# Nanobody variants against a phage tail assembly protein

The target is a phage tail assembly protein from Pseudomonadota.

Target sequence: MSQPEEKTIKLRKPVKLGSGETEVVYDSLNLREPTAGELDKAMSASSNIGIGIMLIHLISGVPKAAVEKLSQRDFTEANEYLGGFTDDGPTAAEQ

Starting nanobody, numbered sequentially: DVQLVESGGGLVQPGGSLRLSCAASGFSSSFGIRGWFRQAPGKEREFIGAINLLTGNTNYADSEQGRFTISRDNSKNTLYLQMNSLRPEDTAVYYCAKFKAFFSLNFDPDTVAYWGQGTLVTVSS

This is the structural model for those sequences.
């Protein structure tokens, strides 16, 4: 499994916030490796799923309310991409 | 390279205890999800429990048992499985696992990214 430094996930189910002229549609997530600060902030959430939601919000810039509306399949794809950074540490970098 | 190496298996009498170890190399000691499965002859791999290394939260497949406890030593990048009150039906090959996801909602074997080689535990008098 190769782990790209950045990934754009096109959402199977775009997320909408607001209505009328204030409606915003989110149809993709732009993800990359979390920073230590982002991980620290995400740990303030009260659940494991909440930590994941906060982390995606912080990395992608997509509002937390929109991330909360991600389909399970889209959330899983983001989650697995982020999980790939846990096996590419400095001692595992070379092939 | 990445590697998970189990140790501590062996022959134990019913009612006894064992502590299994899983030394990891090439994986972060601070992030990810690691856990334990077992496989008895002729059966599918069975989830035992997992720990989220970031949060320290654990999930166990069989909460009524209370006999198995997962712990870790971050300084050694090593996961442990403490097994107490062992019974003959606990006889199996025990596998250490590292999961694909950063946060997991299920622990099916197909959500595992890397397996160890396994260590045999035999519970018999």
């Amino acid at each position: 499994m190769s782990q790209p430094e950045e990934k754009t996930i096109k959402l199977r189910k775009p997320v909408k916030l607001g209505s009328g002229e204030t409606e915003v549609v989110y149809d993709s997530l732009n993800l990359r490796e979390p920073t230590a600060g982002e991980l620290d902030k995400a740990m303030s959430a009260s659940s494991n799923i909440g930590i994941g939601i906060m982390l995606i919000h912080l990395i992608s810039g997509v509002p937390k309310a929109a991330v909360e509306k991600l389909s399970q399949r889209d959330f899983t794809e983001a989650n697995e991409y982020l999980g790939g950074f846990t096996d590419d540490g400095p001692t595992a970098a070379e092939q | 390279d990445v590697q998970l190496v189990e140790s501590g298996g062996g022959l134990v009498q019913p009612g006894g205890s064992l502590r299994l170890s899983c030394a990891a190399s090439g994986f972060s000691s601070s992030f990810g999800i690691r856990g334990w499965f077992r496989q008895a002859p002729g059966k599918e791999r069975e989830f035992i429990g997992a720990i989220n290394l970031l949060t320290g939260n654990t999930n166990y497949a069989d909460s009524e048992q209370g006999r198995f406890t997962i712990s870790r030593d971050n300084s050694k990048n090593t996961l442990y499985l403490q097994m107490n009150s062992l019974r003959p039906e606990d006889t199996a090959v025990y596998y250490c696992a590292k999961f694909k996801a950063f946060f997991s909602l299920n622990f099916d074997p197909d959500t595992v990214a890397y397996w160890g080689q396994g260590t045999l535990v035999t519970v018999s008098s």

All structures and binding outcomes here are computed predictions, not laboratory measurements.

1. Does G26Y, in CDR1, raise, lower or preserve predicted binding? It raises it. Gly26 only grazes target Asp87 and Ala92, whereas Tyr26 forms a backbone-to-backbone hydrogen bond with target Asp88. Replacing flexible glycine may steady the loop. Binder Lys98 also gains packing against target Thr86, while binder Asn57 loses its hydrogen bond to target Asn48. G26Y enters the working design.

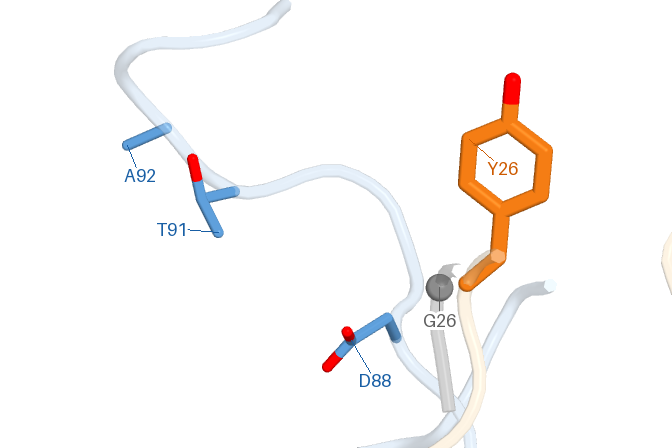
G26Y near target Asp88, Thr91 and Ala92, with the old residue gray, the new one orange and the target blue. The close-ups each come from a single predicted structure, whose polar contacts are dashed; the discussion ignores those that don't recur across predictions.

2. Say we engineer Y114P into CDR3: gain, loss or no real change? A large predicted loss. Tyr114 hydrogen-bonds to target Asp87 and rests against it; with proline, no reliable complex emerges. Proline cannot donate that bond and may also distort the backbone.

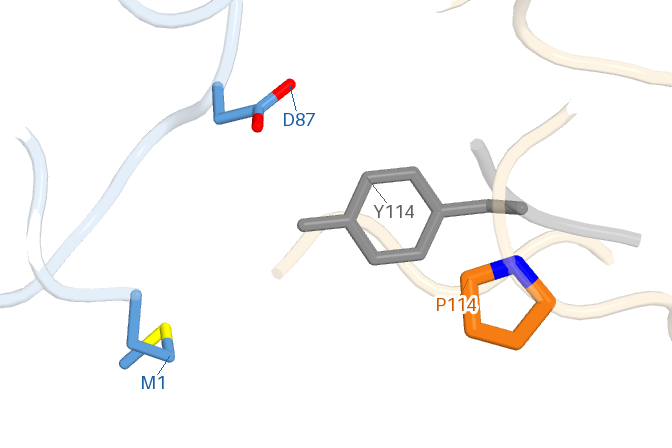
Y114P laid onto the earlier design's pose, with target Met1 and Asp87.

3. Is F103W, in CDR3, enhancing, neutral or detrimental to modelled affinity? Strongly detrimental. Phe103 lies against target Gly52, Phe75 and Asn79, and its backbone hydrogen-bonds to Asn79. The variant cannot be placed with confidence, perhaps because tryptophan is too bulky for this helical surface.

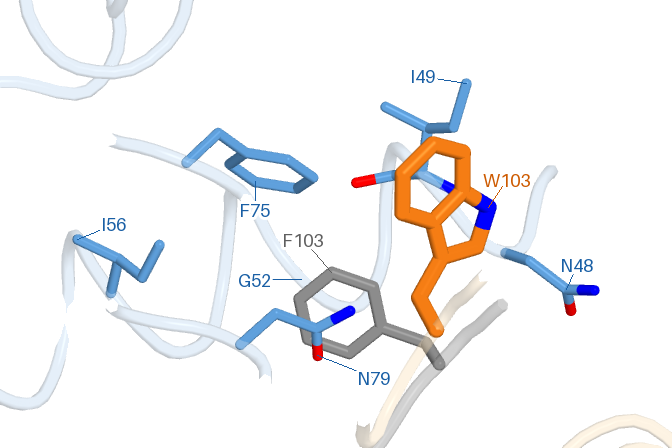
F103W among target Asn48, Gly52, Phe75 and Asn79.

4. Is binding expected to get worse or better with K100L, in CDR3? Much worse, most likely. Lys100 leans on target Glu80, and leucine leaves no convincing binding mode. Although no salt bridge is modelled, a positive charge probably suits this acidic neighbor better than a branched hydrocarbon.

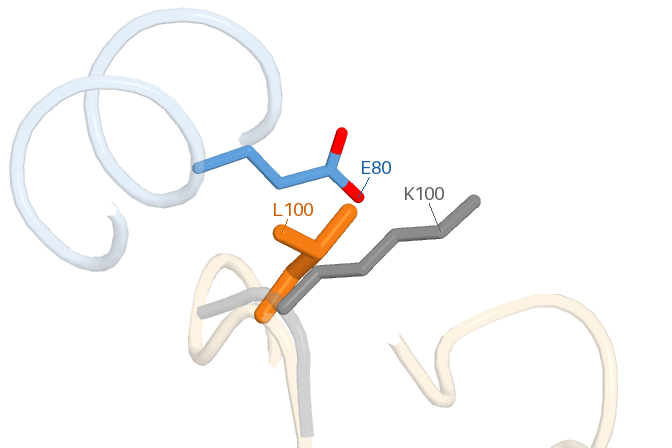
K100L laid onto the earlier design's pose, beside target Glu80.

5. Should G32P, in CDR1, be considered a downgrade from the working design? Yes, a severe predicted downgrade. Gly32 only brushes target Thr86, yet the variant has no dependable fit. That faint contact explains little; the loop may need glycine's small size or backbone freedom.

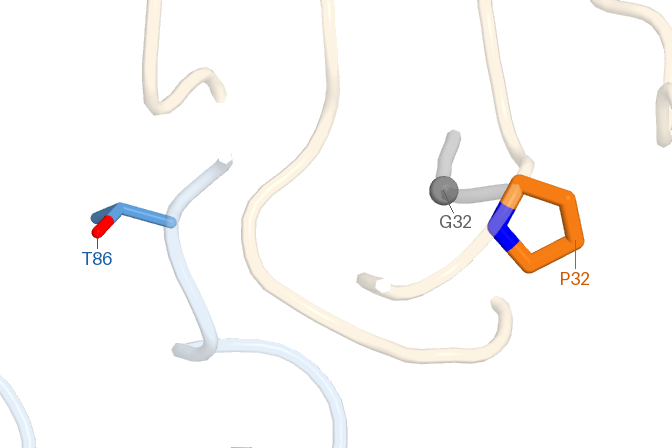
G32P beside target Thr86.

6. Does Y114H raise, lower or preserve computed binding? It lowers it. Histidine keeps only a glancing contact with target Asp87, losing tyrosine's hydrogen bond and packing. The shorter ring probably lacks the reach, though it costs less than proline does.

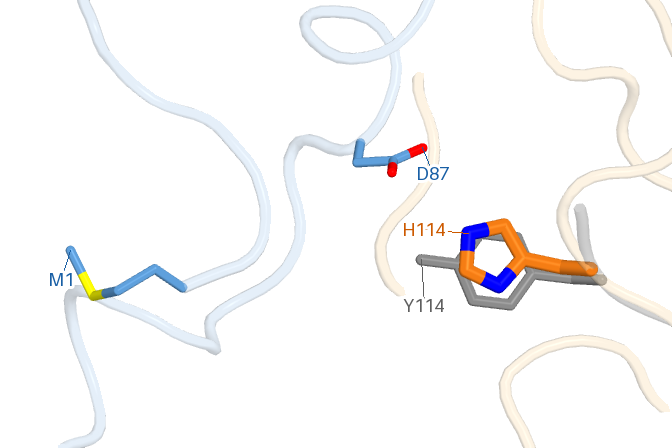
Y114H with target Met1 and Asp87.

7. Say we introduce F103Y: gain, loss or no real change in binding? A large predicted loss. Phenylalanine's fit against target Gly52, Phe75 and Asn79 gives way to an uncertain placement. Tyrosine adds only a hydroxyl, suggesting that this site tolerates little extra size or polarity.

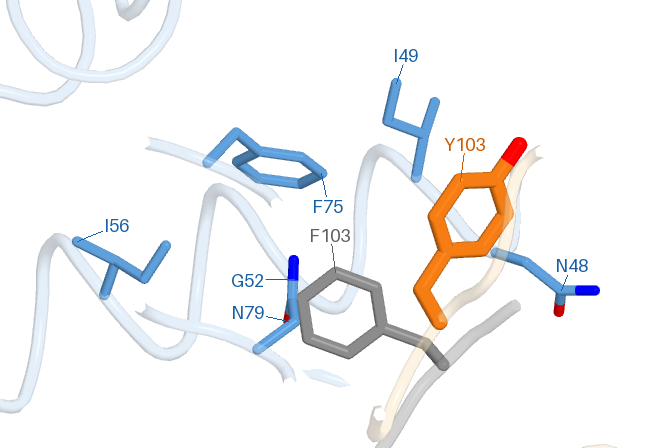
F103Y among target Asn48, Gly52, Phe75 and Asn79.

8. How would you classify A101H, in CDR3: enhancing, neutral or detrimental? Strongly detrimental to predicted affinity. Ala101 skims target Asn79, Glu80 and Gly83, and histidine yields no credible complex. There may be no room for a ring so near the target helix.

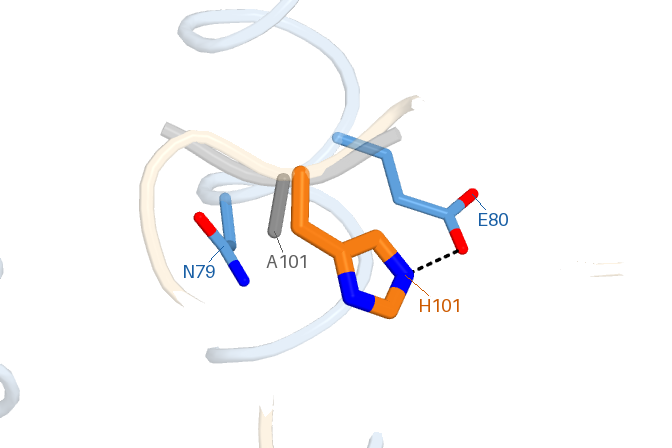
A101H beside target Asn79 and Glu80.

9. Does modelled binding get worse or better with K98Y, in CDR3? Far worse, most likely. Lys98 packs against and hydrogen-bonds to target Thr86, and forms a salt bridge with target Asp87. Tyrosine cannot supply that charge pairing, which may be why the variant finds no clear position on the target.

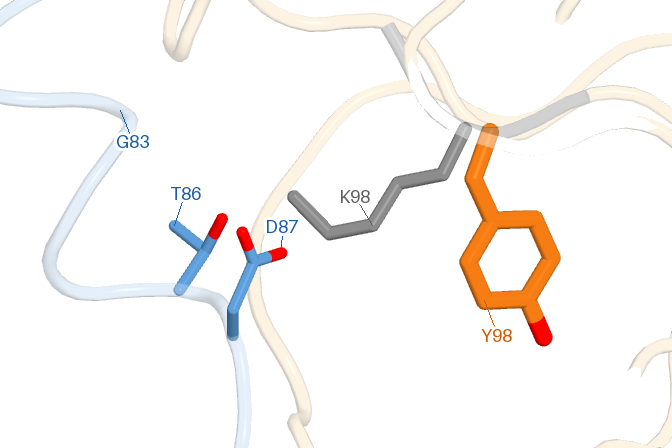
K98Y with target Gly83, Thr86 and Asp87.

10. Is F102H, in CDR3, a downgrade from the working design? Yes, a steep one in the predictions. Phe102 nestles among target Leu39, Leu55, Leu82, Gly83 and Thr86, with its backbone hydrogen-bonded to target Asn79. Histidine gives no trustworthy arrangement; its smaller, polar ring is presumably a poor match for the leucines.

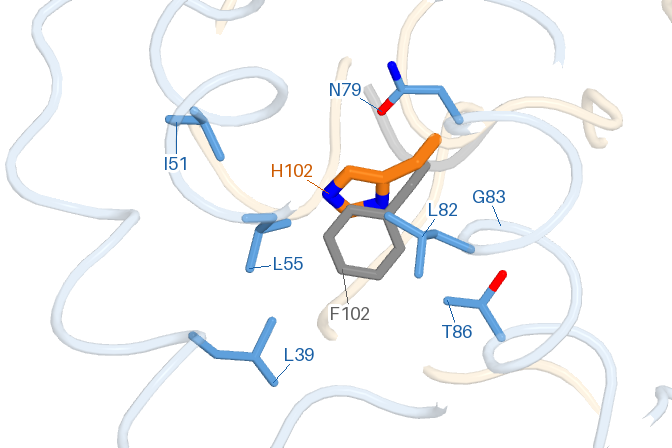
F102H among target Leu39, Leu55, Asn79, Leu82 and Thr86.

11. Does F27K, in CDR1, raise, lower or preserve expected binding? It lowers it. Phe27 rests on target Asp87, but lysine makes no lasting contact despite its complementary charge. Binder Ser28 also loses its backbone hydrogen bond and packing with target Thr86. New contacts, from binder Val2 to target Asp87 and binder Ser29 to the backbone of target Thr86, apparently fail to compensate.

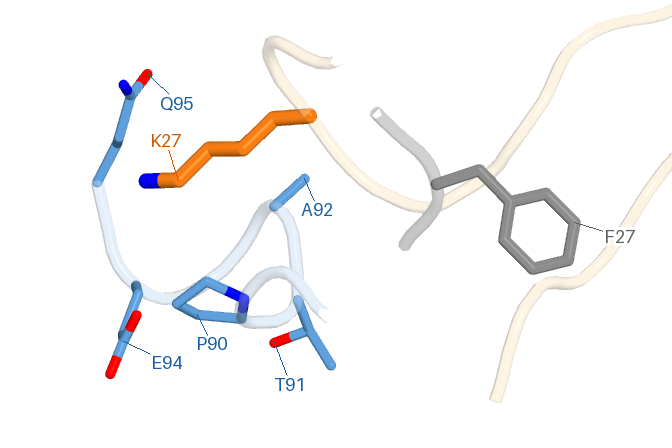
F27K with the old binder laid onto the new pose, near target Pro90, Thr91, Ala92, Glu94 and Gln95.

12. Say we put F31L into CDR1: gain, loss or no real change? A predicted gain. Phe31 contacts target Leu39 and Thr86, while Leu31 here keeps only Thr86. The contacts do not explain the gain, though a smaller hydrophobic side chain may fit more easily. F31L joins G26Y in the working design.

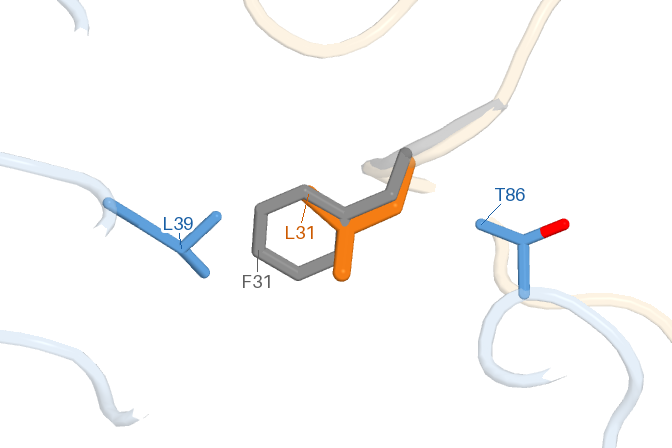
F31L with target Leu39 and Thr86.

13. With F31L in place, is F103W enhancing, neutral or detrimental? Strongly detrimental to computed affinity. Phe103 now sits against target Asn48, Gly52, Phe75 and Asn79, keeping its backbone bond to Asn79. Tryptophan again leaves the complex unresolved, so the CDR1 change does not appear to make room for it.

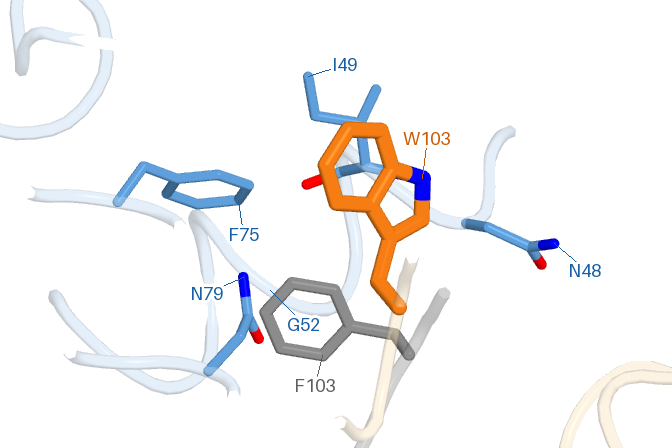
F103W near target Asn48, Ile49, Gly52, Phe75 and Asn79.

14. Does predicted binding get worse or better with L105T, in CDR3? Better, most likely. Leu105 touches target Ile49 and Phe75, whereas threonine has no persistent target contact. However, the backbone of binder Ser104 gains a hydrogen bond to target Asn79, while binder Leu31 loses its packing against target Thr86. The smaller, more polar residue may let CDR3 settle against the helix. The working design takes on L105T.

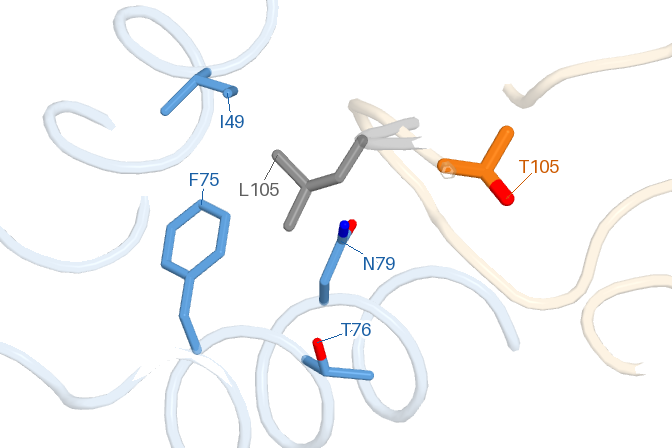
L105T with target Ile49, Phe75, Thr76 and Asn79.

15. Should F103W count as a downgrade now that the working design carries L105T? Yes, a large predicted downgrade. Phe103 here meets target Ile51, Gly52 and Leu55, with its backbone still bonded to target Asn79. Tryptophan gives no reliable fit despite these altered neighbors, consistent with a size limit.

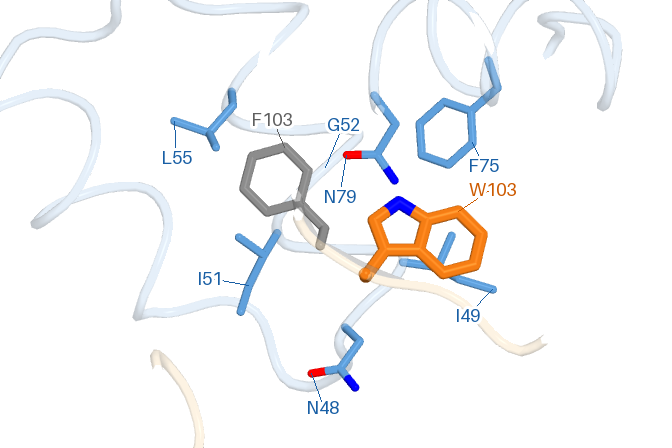
F103W among target Ile51, Gly52, Leu55 and Asn79.

16. Does A101S raise, lower or preserve modelled binding? It lowers it sharply. Alanine's light contacts with target Asn79, Glu80 and Gly83 do not explain why serine leaves no well-defined complex. Together with A101H, the result suggests that the position needs to be both small and nonpolar.

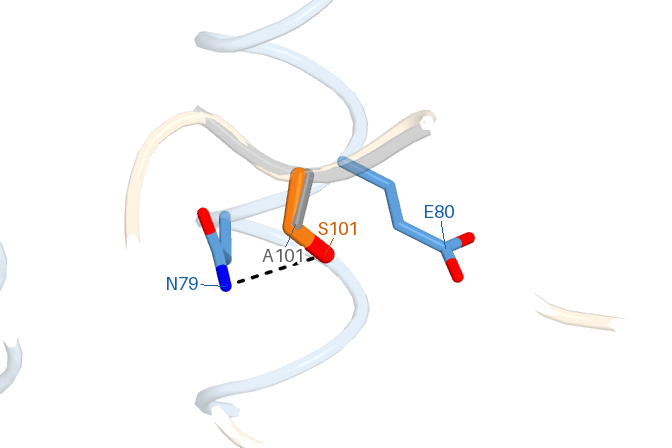
A101S beside target Asn79 and Glu80.

The best design of the series carries G26Y+F31L+L105T. It ranks far above the start in predicted binding, and its interface is modelled with moderate confidence.

Final sequence: DVQLVESGGGLVQPGGSLRLSCAASYFSSSLGIRGWFRQAPGKEREFIGAINLLTGNTNYADSEQGRFTISRDNSKNTLYLQMNSLRPEDTAVYYCAKFKAFFSTNFDPDTVAYWGQGTLVTVSS

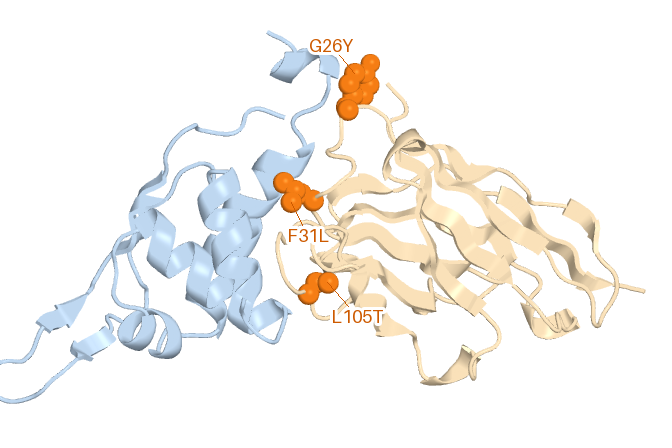
The final complex, with the target pale blue, the binder pale orange and the side chains of G26Y+F31L+L105T as orange spheres.

The predictions favor an interface built around CDR3. Binder Phe102 and Phe103 cover a hydrophobic helical surface that includes target Leu39, Ile51, Leu55 and Leu82, while their backbones and that of binder Ser104 hydrogen-bond to target Asn79. The target's acidic residues are best met by long side chains with charged or polar tips: binder Lys98 and Tyr114 at Asp87, and binder Lys100 at Glu80. In CDR2, which no variant probes, Leu54 rests on target Met43, and Thr55 and Asn57 hydrogen-bond to target Asn48.

In CDR1, the models favor Tyr26, which in the final complex lies against target Thr91 and makes a backbone bond to target Gly89. They also favor keeping binder Phe27 on target Asp87, with binder Ser28 bonded to the backbone of target Thr86. Smaller side chains do better at binder position 31, where leucine ends up against target Leu39, and at 105, where threonine needs no direct contact.

The changes to avoid in the binder, according to the predictions, are larger or more polar rings at 103, a polar ring at 102, added bulk or polarity at 101, loss of the lysines at 98 and 100, lysine at 27, a shorter ring at 114, and proline at 32 or 114.